Mutations in a minibinder against Ferredoxin-6

The target, Ferredoxin-6 from Alphaproteobacteria: MPVITFIKSDNSEHQIEVRDGVSLMEAGRDSNMGIEGTCGGSLSCASCHVYFDQADYEKLGVPSEDEADMLDLSFNLTPTSRLGCQIRVSEALSGLRVHIPSDF

The starting binder, 90 residues long: PSKREQLRRVLEKVLRIIRRYINDPRALHRLVIGIHEAFLAIMGNIHLSRSIKRRIYRIGRRLMADEYARHAREIARMATPVIEEILRSL

In silico complex, binder last:
Amino acid sequence: MPVITFIKSDNSEHQIEVRDGVSLMEAGRDSNMGIEGTCGGSLSCASCHVYFDQADYEKLGVPSEDEADMLDLSFNLTPTSRLGCQIRVSEALSGLRVHIPSDF
Amino acid sequence: PSKREQLRRVLEKVLRIIRRYINDPRALHRLVIGIHEAFLAIMGNIHLSRSIKRRIYRIGRRLMADEYARHAREIARMATPVIEEILRSL
Repeated sequence: MPVITFIKSDNSEHQIEVRDGVSLMEAGRDSNMGIEGTCGGSLSCASCHVYFDQADYEKLGVPSEDEADMLDLSFNLTPTSRLGCQIRVSEALSGLRVHIPSDF
Repeated sequence: PSKREQLRRVLEKVLRIIRRYINDPRALHRLVIGIHEAFLAIMGNIHLSRSIKRRIYRIGRRLMADEYARHAREIARMATPVIEEILRSL
């Protein structure tokens, strides 16, 4: 089972086992990591904004134009920001470190 | 970037989303959500005149309607001048 590490804004680290195919938004929301998922992953909001170290970011594939549009509505945007609802966990992403941005 | 700079960036992006999608029936939900996010950011971070607050409340009542897609273009048309006025004051 893939293991994901969430890194909260206070730098605490939380390792969570995540089933294949579950999104980072679902995993973070259900584990109380401070990720909202208002739209349920329909790419209708920016509430699941996360970011990554550069090496991890490069594993994720290119965001769609639709994701990029919605992501641009996020505050505290970084060069490695993504919407967590668009990233589904797999064994290839086991060990991924997911940063939760600070509140605006 | 400062909160003011970030707010300007987000509001300008919402106006671009409105222009891009206002005539695309497949993307009407993006109009509604973009407008909603813009107004949440504005109400939480900017002092607003009574006139602007009243216009935002009117638009907000439309956003609370059950049928977003049916009203999305009207909501976008109502929201655009409010967002533009706020941008001019930033």

The site on the target has a helical stretch where acidic E65, D66, D69 and D72 lie among nonpolar M70 and L73. Loops supply the rest, including L43, S44 and C45, the run from S74 to L77, and F104. The binder meets this surface with its first two helices.

All structures and changes in binding described here are computed, not measured. Each candidate is made by mutating the working design, the best binder so far, and is ranked against it.

1. What happens when R9A, K13M and E37A are made together? On binder helix 1, R9 hydrogen bonds to the backbone of target D72 and S74, while K13 forms salt bridges with target D69 and D72 and rests against L73. On helix 2, E37 grazes target C45 and A46. Prediction: The candidate ranks far lower, and no reliable bound arrangement emerges. Removing positive charges beside an acidic surface is a plausible cause, though the mutations cannot be judged separately.

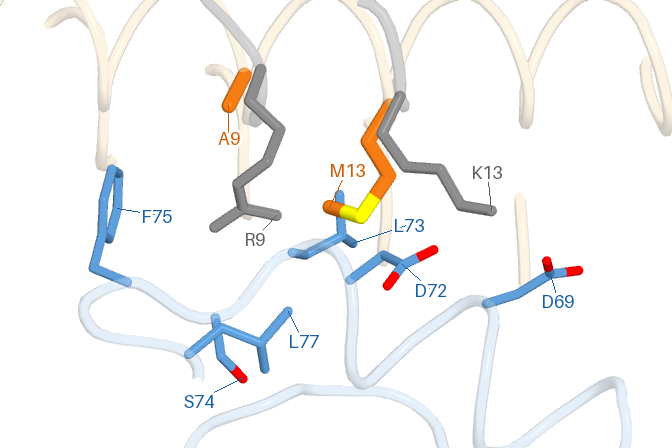
K13M and R9A laid onto the earlier design's pose near target D69, D72 and S74, with old side chains gray, new ones orange and target residues blue. Throughout, dashed lines are the polar contacts of just the one model drawn; the discussion ignores those that don't recur across predictions.

2. How does Q6M fare? Binder Q6, on helix 1, lies against target F75 and F104 and hydrogen bonds to the backbone and side chain of target N76. Prediction: This candidate is predicted to bind much more weakly, and its placement is uncertain. Methionine could suit the aromatic rings, but it lacks the amide that bonds to N76, which probably explains the loss.

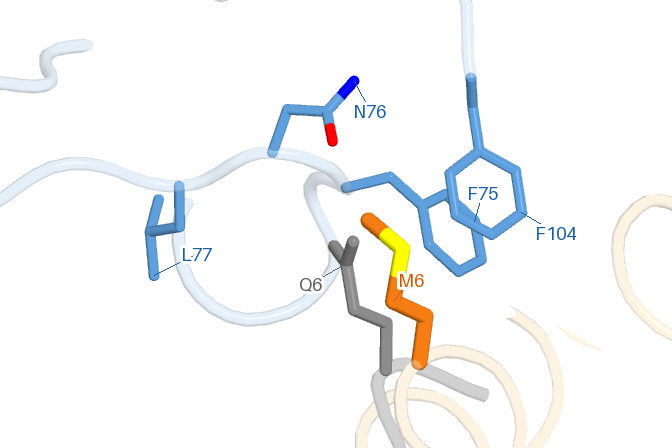
Q6M laid onto the earlier design's pose, beside target F75, N76 and F104.

3. What about Q6N, which offers a shorter amide to the same target residues, F75, N76 and F104? Prediction: It too comes out far behind, without a dependable model of the complex. Taken with the methionine result, this suggests that binder position 6 needs both glutamine's hydrogen bonding group and its reach.

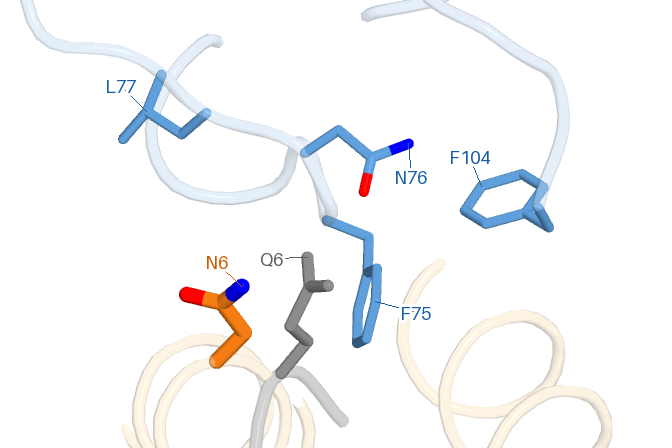
Q6N with target F75, N76, L77 and F104.

4. What does R30I do on helix 2? Binder R30 leans on target D66 and forms a salt bridge with it. Prediction: The mutation is predicted to diminish binding greatly, and the new contacts cannot be assigned. A short, branched hydrocarbon cannot pair with a carboxylate, so the loss of arginine's charge and reach is the likely reason.

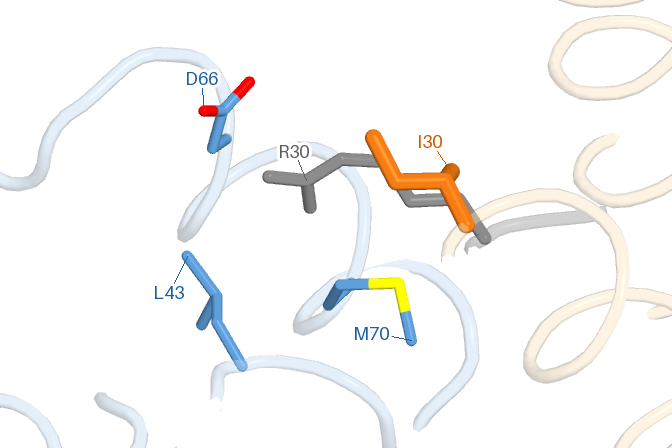
R30I overlaid on the earlier design's pose, with target L43, D66 and M70.

5. How does A41I compare? Binder A41, on helix 2, touches target F75 with only a methyl group for a side chain. Prediction: The candidate is predicted to bind more tightly. I41 reaches target F104 as well as F75, and binder R9 gains contact with target L77. The larger side chain probably fills space beside the aromatic rings. A41I joins the working design.

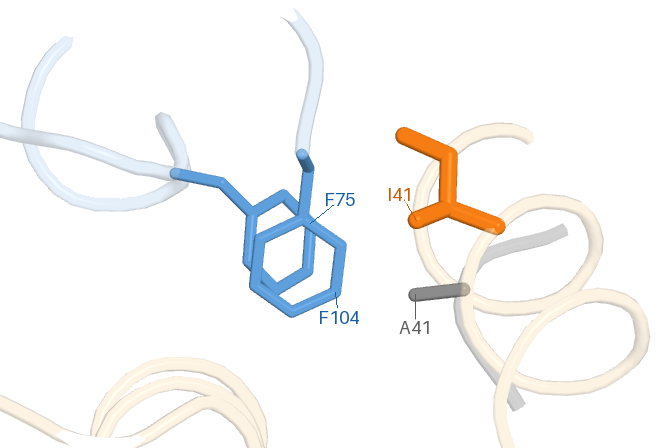
A41I beside target F75 and F104.

6. What follows from L31F? Binder L31, also on helix 2, makes only glancing contact with target D69 and M70. Prediction: This one ranks higher. F31 settles against both residues, plausibly because a broad ring covers more surface and sits well against methionine. Elsewhere, binder I33 shifts its contact from target S44 toward C45, and binder E37 gains a hydrogen bond to target T38 while nearing the like charge of target E36. L31F is carried forward.

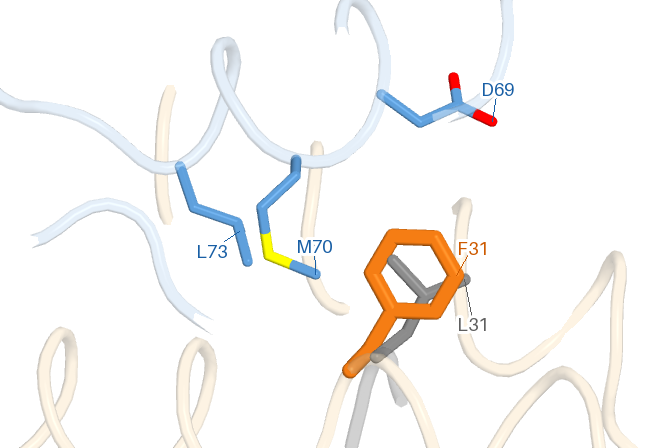
L31F with target D69, M70 and L73.

7. Where does the combination of K13E, R30H and I41W land? Binder K13 pairs with target D69 and D72, binder R30 pairs with target D66, and binder I41 contacts target F75 and F104. Prediction: It lands far behind in the prediction, with no trustworthy bound structure. Glutamate may be repelled by the aspartates, histidine is a short and mostly neutral substitute for arginine, and tryptophan may be too bulky. Any or all could be responsible.

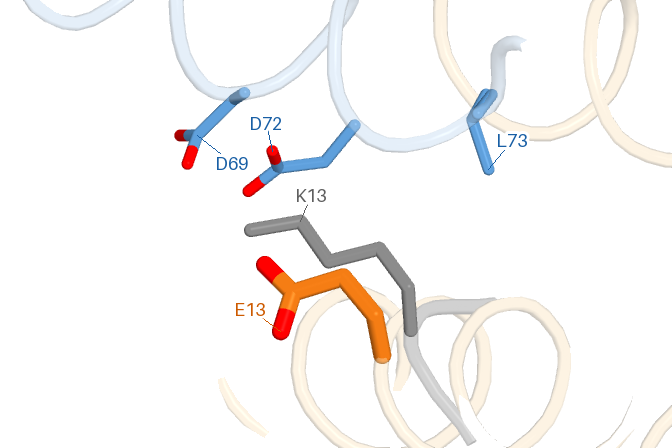
K13E laid onto the earlier design's pose, near target D69, D72 and L73.

8. What is the effect of R9E alone? Binder R9 donates hydrogen bonds to the backbone of target D72 and S74 and rests on target L77. Prediction: The candidate is predicted to bind worse. E9 keeps no lasting contact, presumably because a carboxylate cannot donate hydrogen bonds to backbone carbonyls. Binder K13 also loses its hold on target D69 and L73, although binder I17 and Y21 gain contact with D69, and Y21 bonds to target D66.

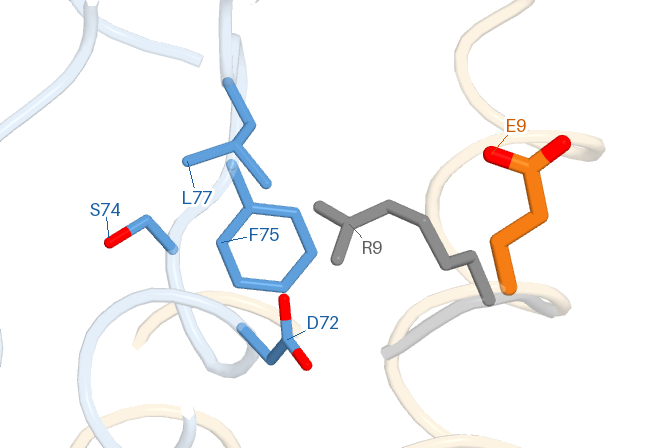
R9E with target D72, S74, F75 and L77.

9. What happens when G34K adds a side chain on helix 2? Binder G34 shares a backbone-to-backbone hydrogen bond with target S44. Prediction: The candidate ranks lower. K34 contacts target A46, M70 and L73, but the backbone bond is gone. Binder I17 trades target L73 for D69, binder K13 stops nestling against D69, and binder I33 leaves target C45. Glycine probably permits a close approach that lysine obstructs.

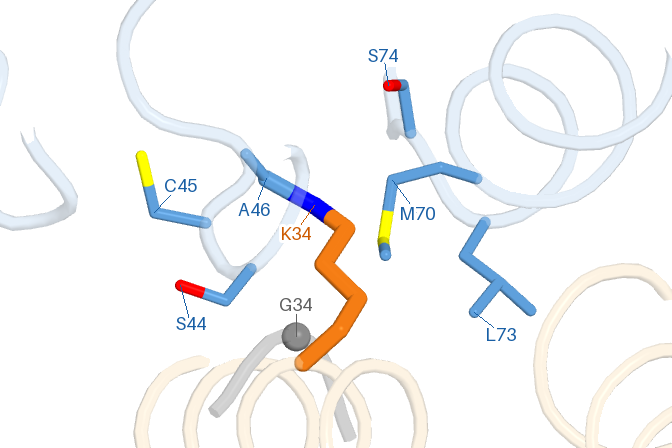
G34K among target S44, A46, M70 and L73.

10. How does the target respond to I41T? Binder I41 sits against target F75 and F104, and threonine is smaller and more polar. Prediction: The ranking is about the same. T41 still touches both rings, though binder I42 loses contact with target F75. A branched side chain that reaches both seems sufficient, even with a hydroxyl. The working design keeps isoleucine.

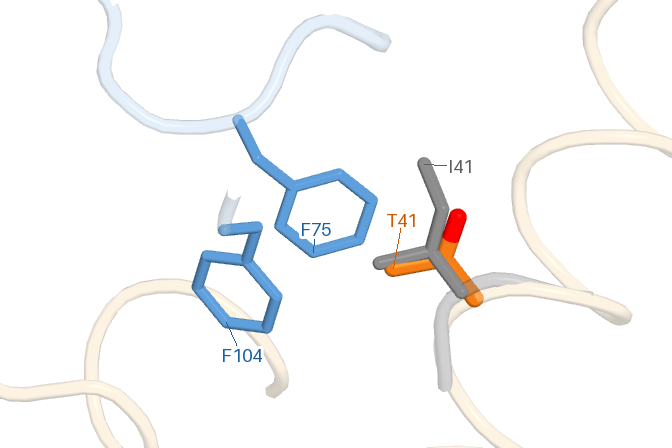
I41T next to target F75 and F104.

11. What do K13N, V14A and I33M do together? Binder K13 forms salt bridges with target D69 and D72 and contacts target L73, which binder V14 just brushes. On helix 2, I33 lies against target C45. Prediction: The set is predicted to boost binding. N13 touches target D72 and hydrogen bonds to its backbone, A14 still brushes L73, and M33 lies on target S44. Binder R16 now forms salt bridges with D69 and D72, binder I17 gains contact with D69, and binder E37 loses its bond to target T38. R16 may be taking over the lysine's role, but no single mutation can be credited. All three enter the working design.

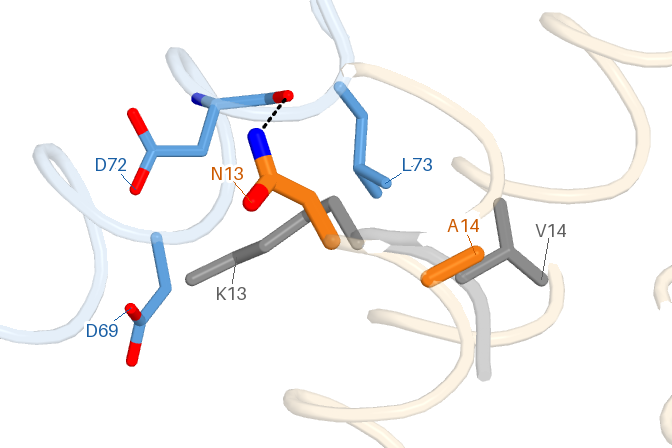
K13N and V14A with target D69, D72 and L73.

12. What comes of R20H? Binder R20, on helix 1, makes salt bridges with target E65 and D69. Prediction: Binding is expected to be essentially unchanged. H20 replaces those bridges with a hydrogen bond to E65. The charge may be dispensable because D69 has other partners, including binder R16. Arginine stays in the working design.

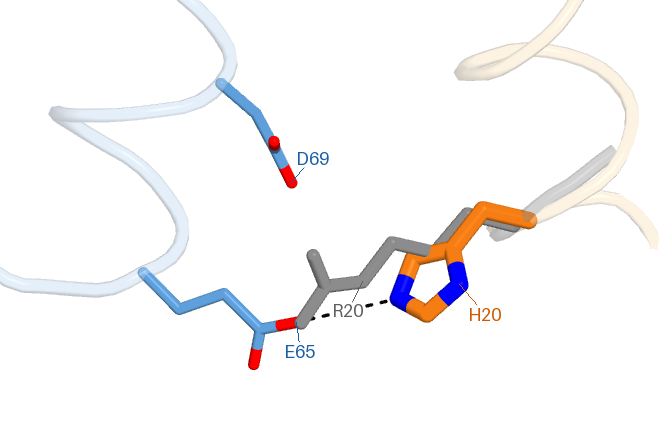
R20H beside target E65 and D69.

13. How does N13Y rank? Binder N13 lies against target D72 and bonds to its backbone. Prediction: It ranks far below the working design, and the binder cannot be placed with confidence. Since lysine and asparagine both fit here, the trouble may be the bulk of a rigid ring so close to the target's helix, though there are no contacts to confirm this.

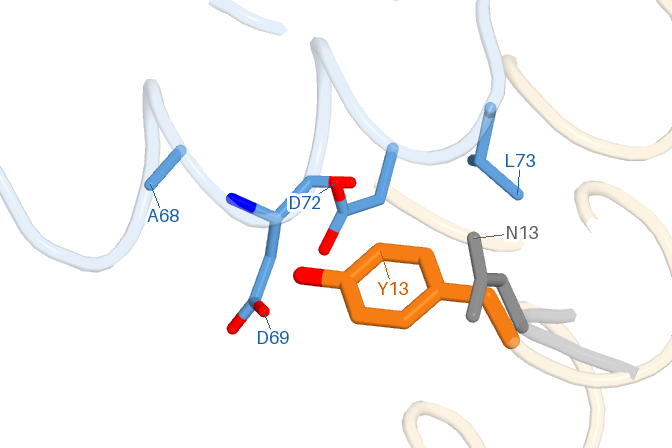
N13Y overlaid on the earlier design's pose, with target A68, D69, D72 and L73.

14. What does moving a side-chain branch do in I35L? Binder I35, on helix 2, presses against target L73. Prediction: The candidate comes out about level. L35 only skims L73, which suggests that snug contact matters little between these two nonpolar residues. The mutation is not carried forward.

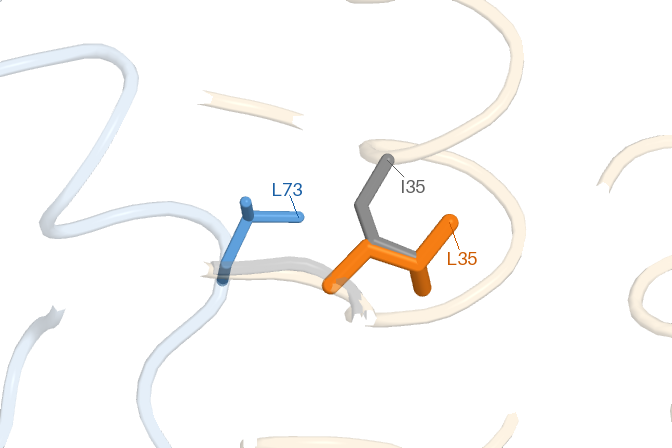
I35L next to target L73.

15. What about I41V, which trims a carbon from the binder side chain facing target F75 and F104? Prediction: It is predicted to bind about equally well. V41 contacts both rings, as isoleucine and threonine do, supporting the idea that a modest branched side chain is enough. The working design retains I41.

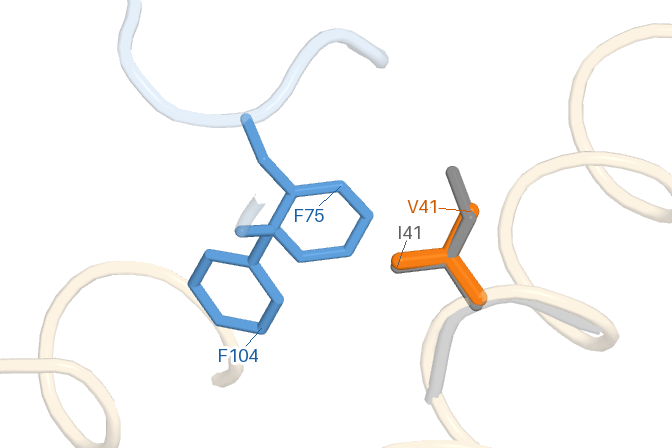
I41V with target F75 and F104.

16. What happens when E37Q removes a negative charge from helix 2? In the working design, binder E37 rests against target C45. Prediction: The rank hardly moves. Q37 has only light contact with target T38, C45, A46 and S47, so neither the charge nor the firmer contact appears decisive. E37 remains.

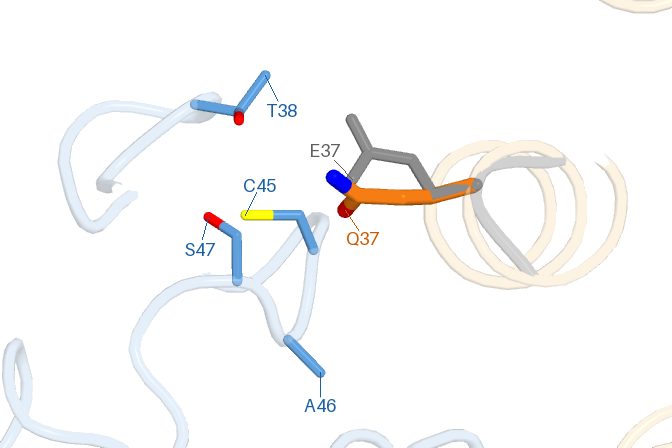
E37Q near target T38, C45, A46 and S47.

17. How do R30K, I35R and A38T fare together on helix 2? Binder R30 now pairs with target D66, lies along target L43 and S44, and hydrogen bonds to the L43 backbone. Binder I35 contacts target L73, and binder A38 grazes target L73 and F75. Prediction: The candidate is predicted to bind far worse. K30 keeps the salt bridge and loop contacts but loses the backbone bond, R35 finds no stable partner, and T38 meets F75. Binder Y21, F31 and M33 lose their packing against target D69, D66 and S44, respectively. The missing bond, a charge beside L73 or crowding by threonine could each contribute.

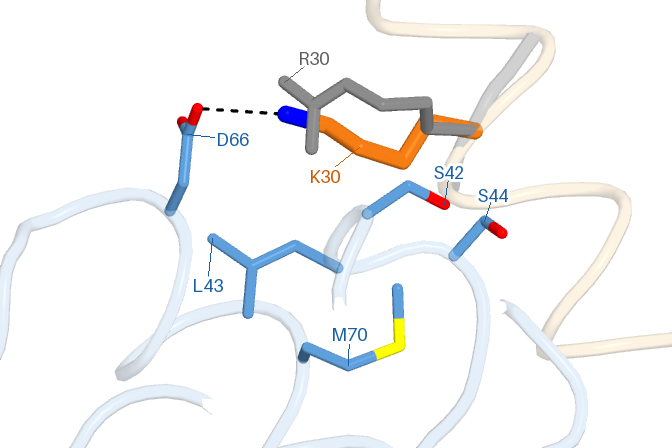
R30K with target L43, S44, D66 and M70.

The best design of the series is candidate 11, which carries K13N, V14A, L31F, I33M and A41I. It ranks far higher than the start, and its interface is predicted with confidence.

Its sequence: PSKREQLRRVLENALRIIRRYINDPRALHRFVMGIHEAFLIIMGNIHLSRSIKRRIYRIGRRLMADEYARHAREIARMATPVIEEILRSL

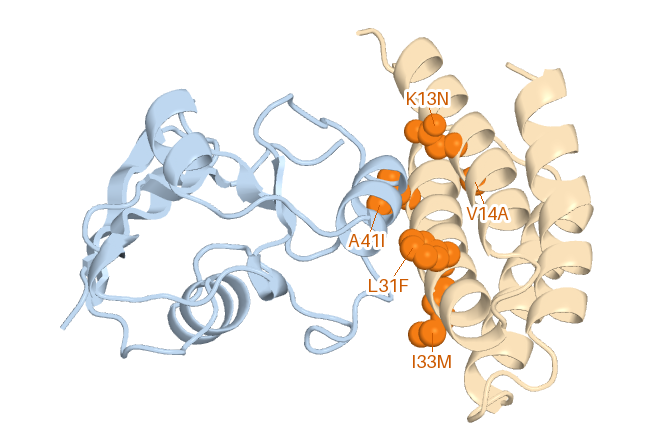
The whole final complex, with the target pale blue, the binder pale orange and the side chains that differ from the start as orange spheres.

What, then, does this target want from a binder? Around target F75 and F104, the predictions favor a mostly nonpolar cover, supplied by binder L7, V10, I42 and a medium-sized branched residue at 41. Isoleucine, valine and threonine rank alike there, and isoleucine ranks above alanine. Against target D69 and M70, phenylalanine is preferred to leucine at binder position 31.

The predictions also favor well-placed hydrogen bonds to the target's backbone: binder Q6 to target N76, binder R9 to target D72 and S74, and binder G34 to target S44. Arginine is favored at binder position 30, where it both bonds to the backbone of target L43 and pairs with target D66. Target D69 and D72 have a positive partner in every working design, first binder K13 and later R16, with a compact asparagine at 13. Binder positions 20, 35 and 37 are more forgiving, accepting histidine, leucine and glutamine, respectively.

On the binder, the predictions argue against shortening Q6 or removing its amide, reversing the charge at 9, and placing tyrosine at 13, isoleucine at 30 or lysine at 34. Glutamate at 13, arginine at 35 and tryptophan at 41 also deserve caution, though each appears only alongside other mutations.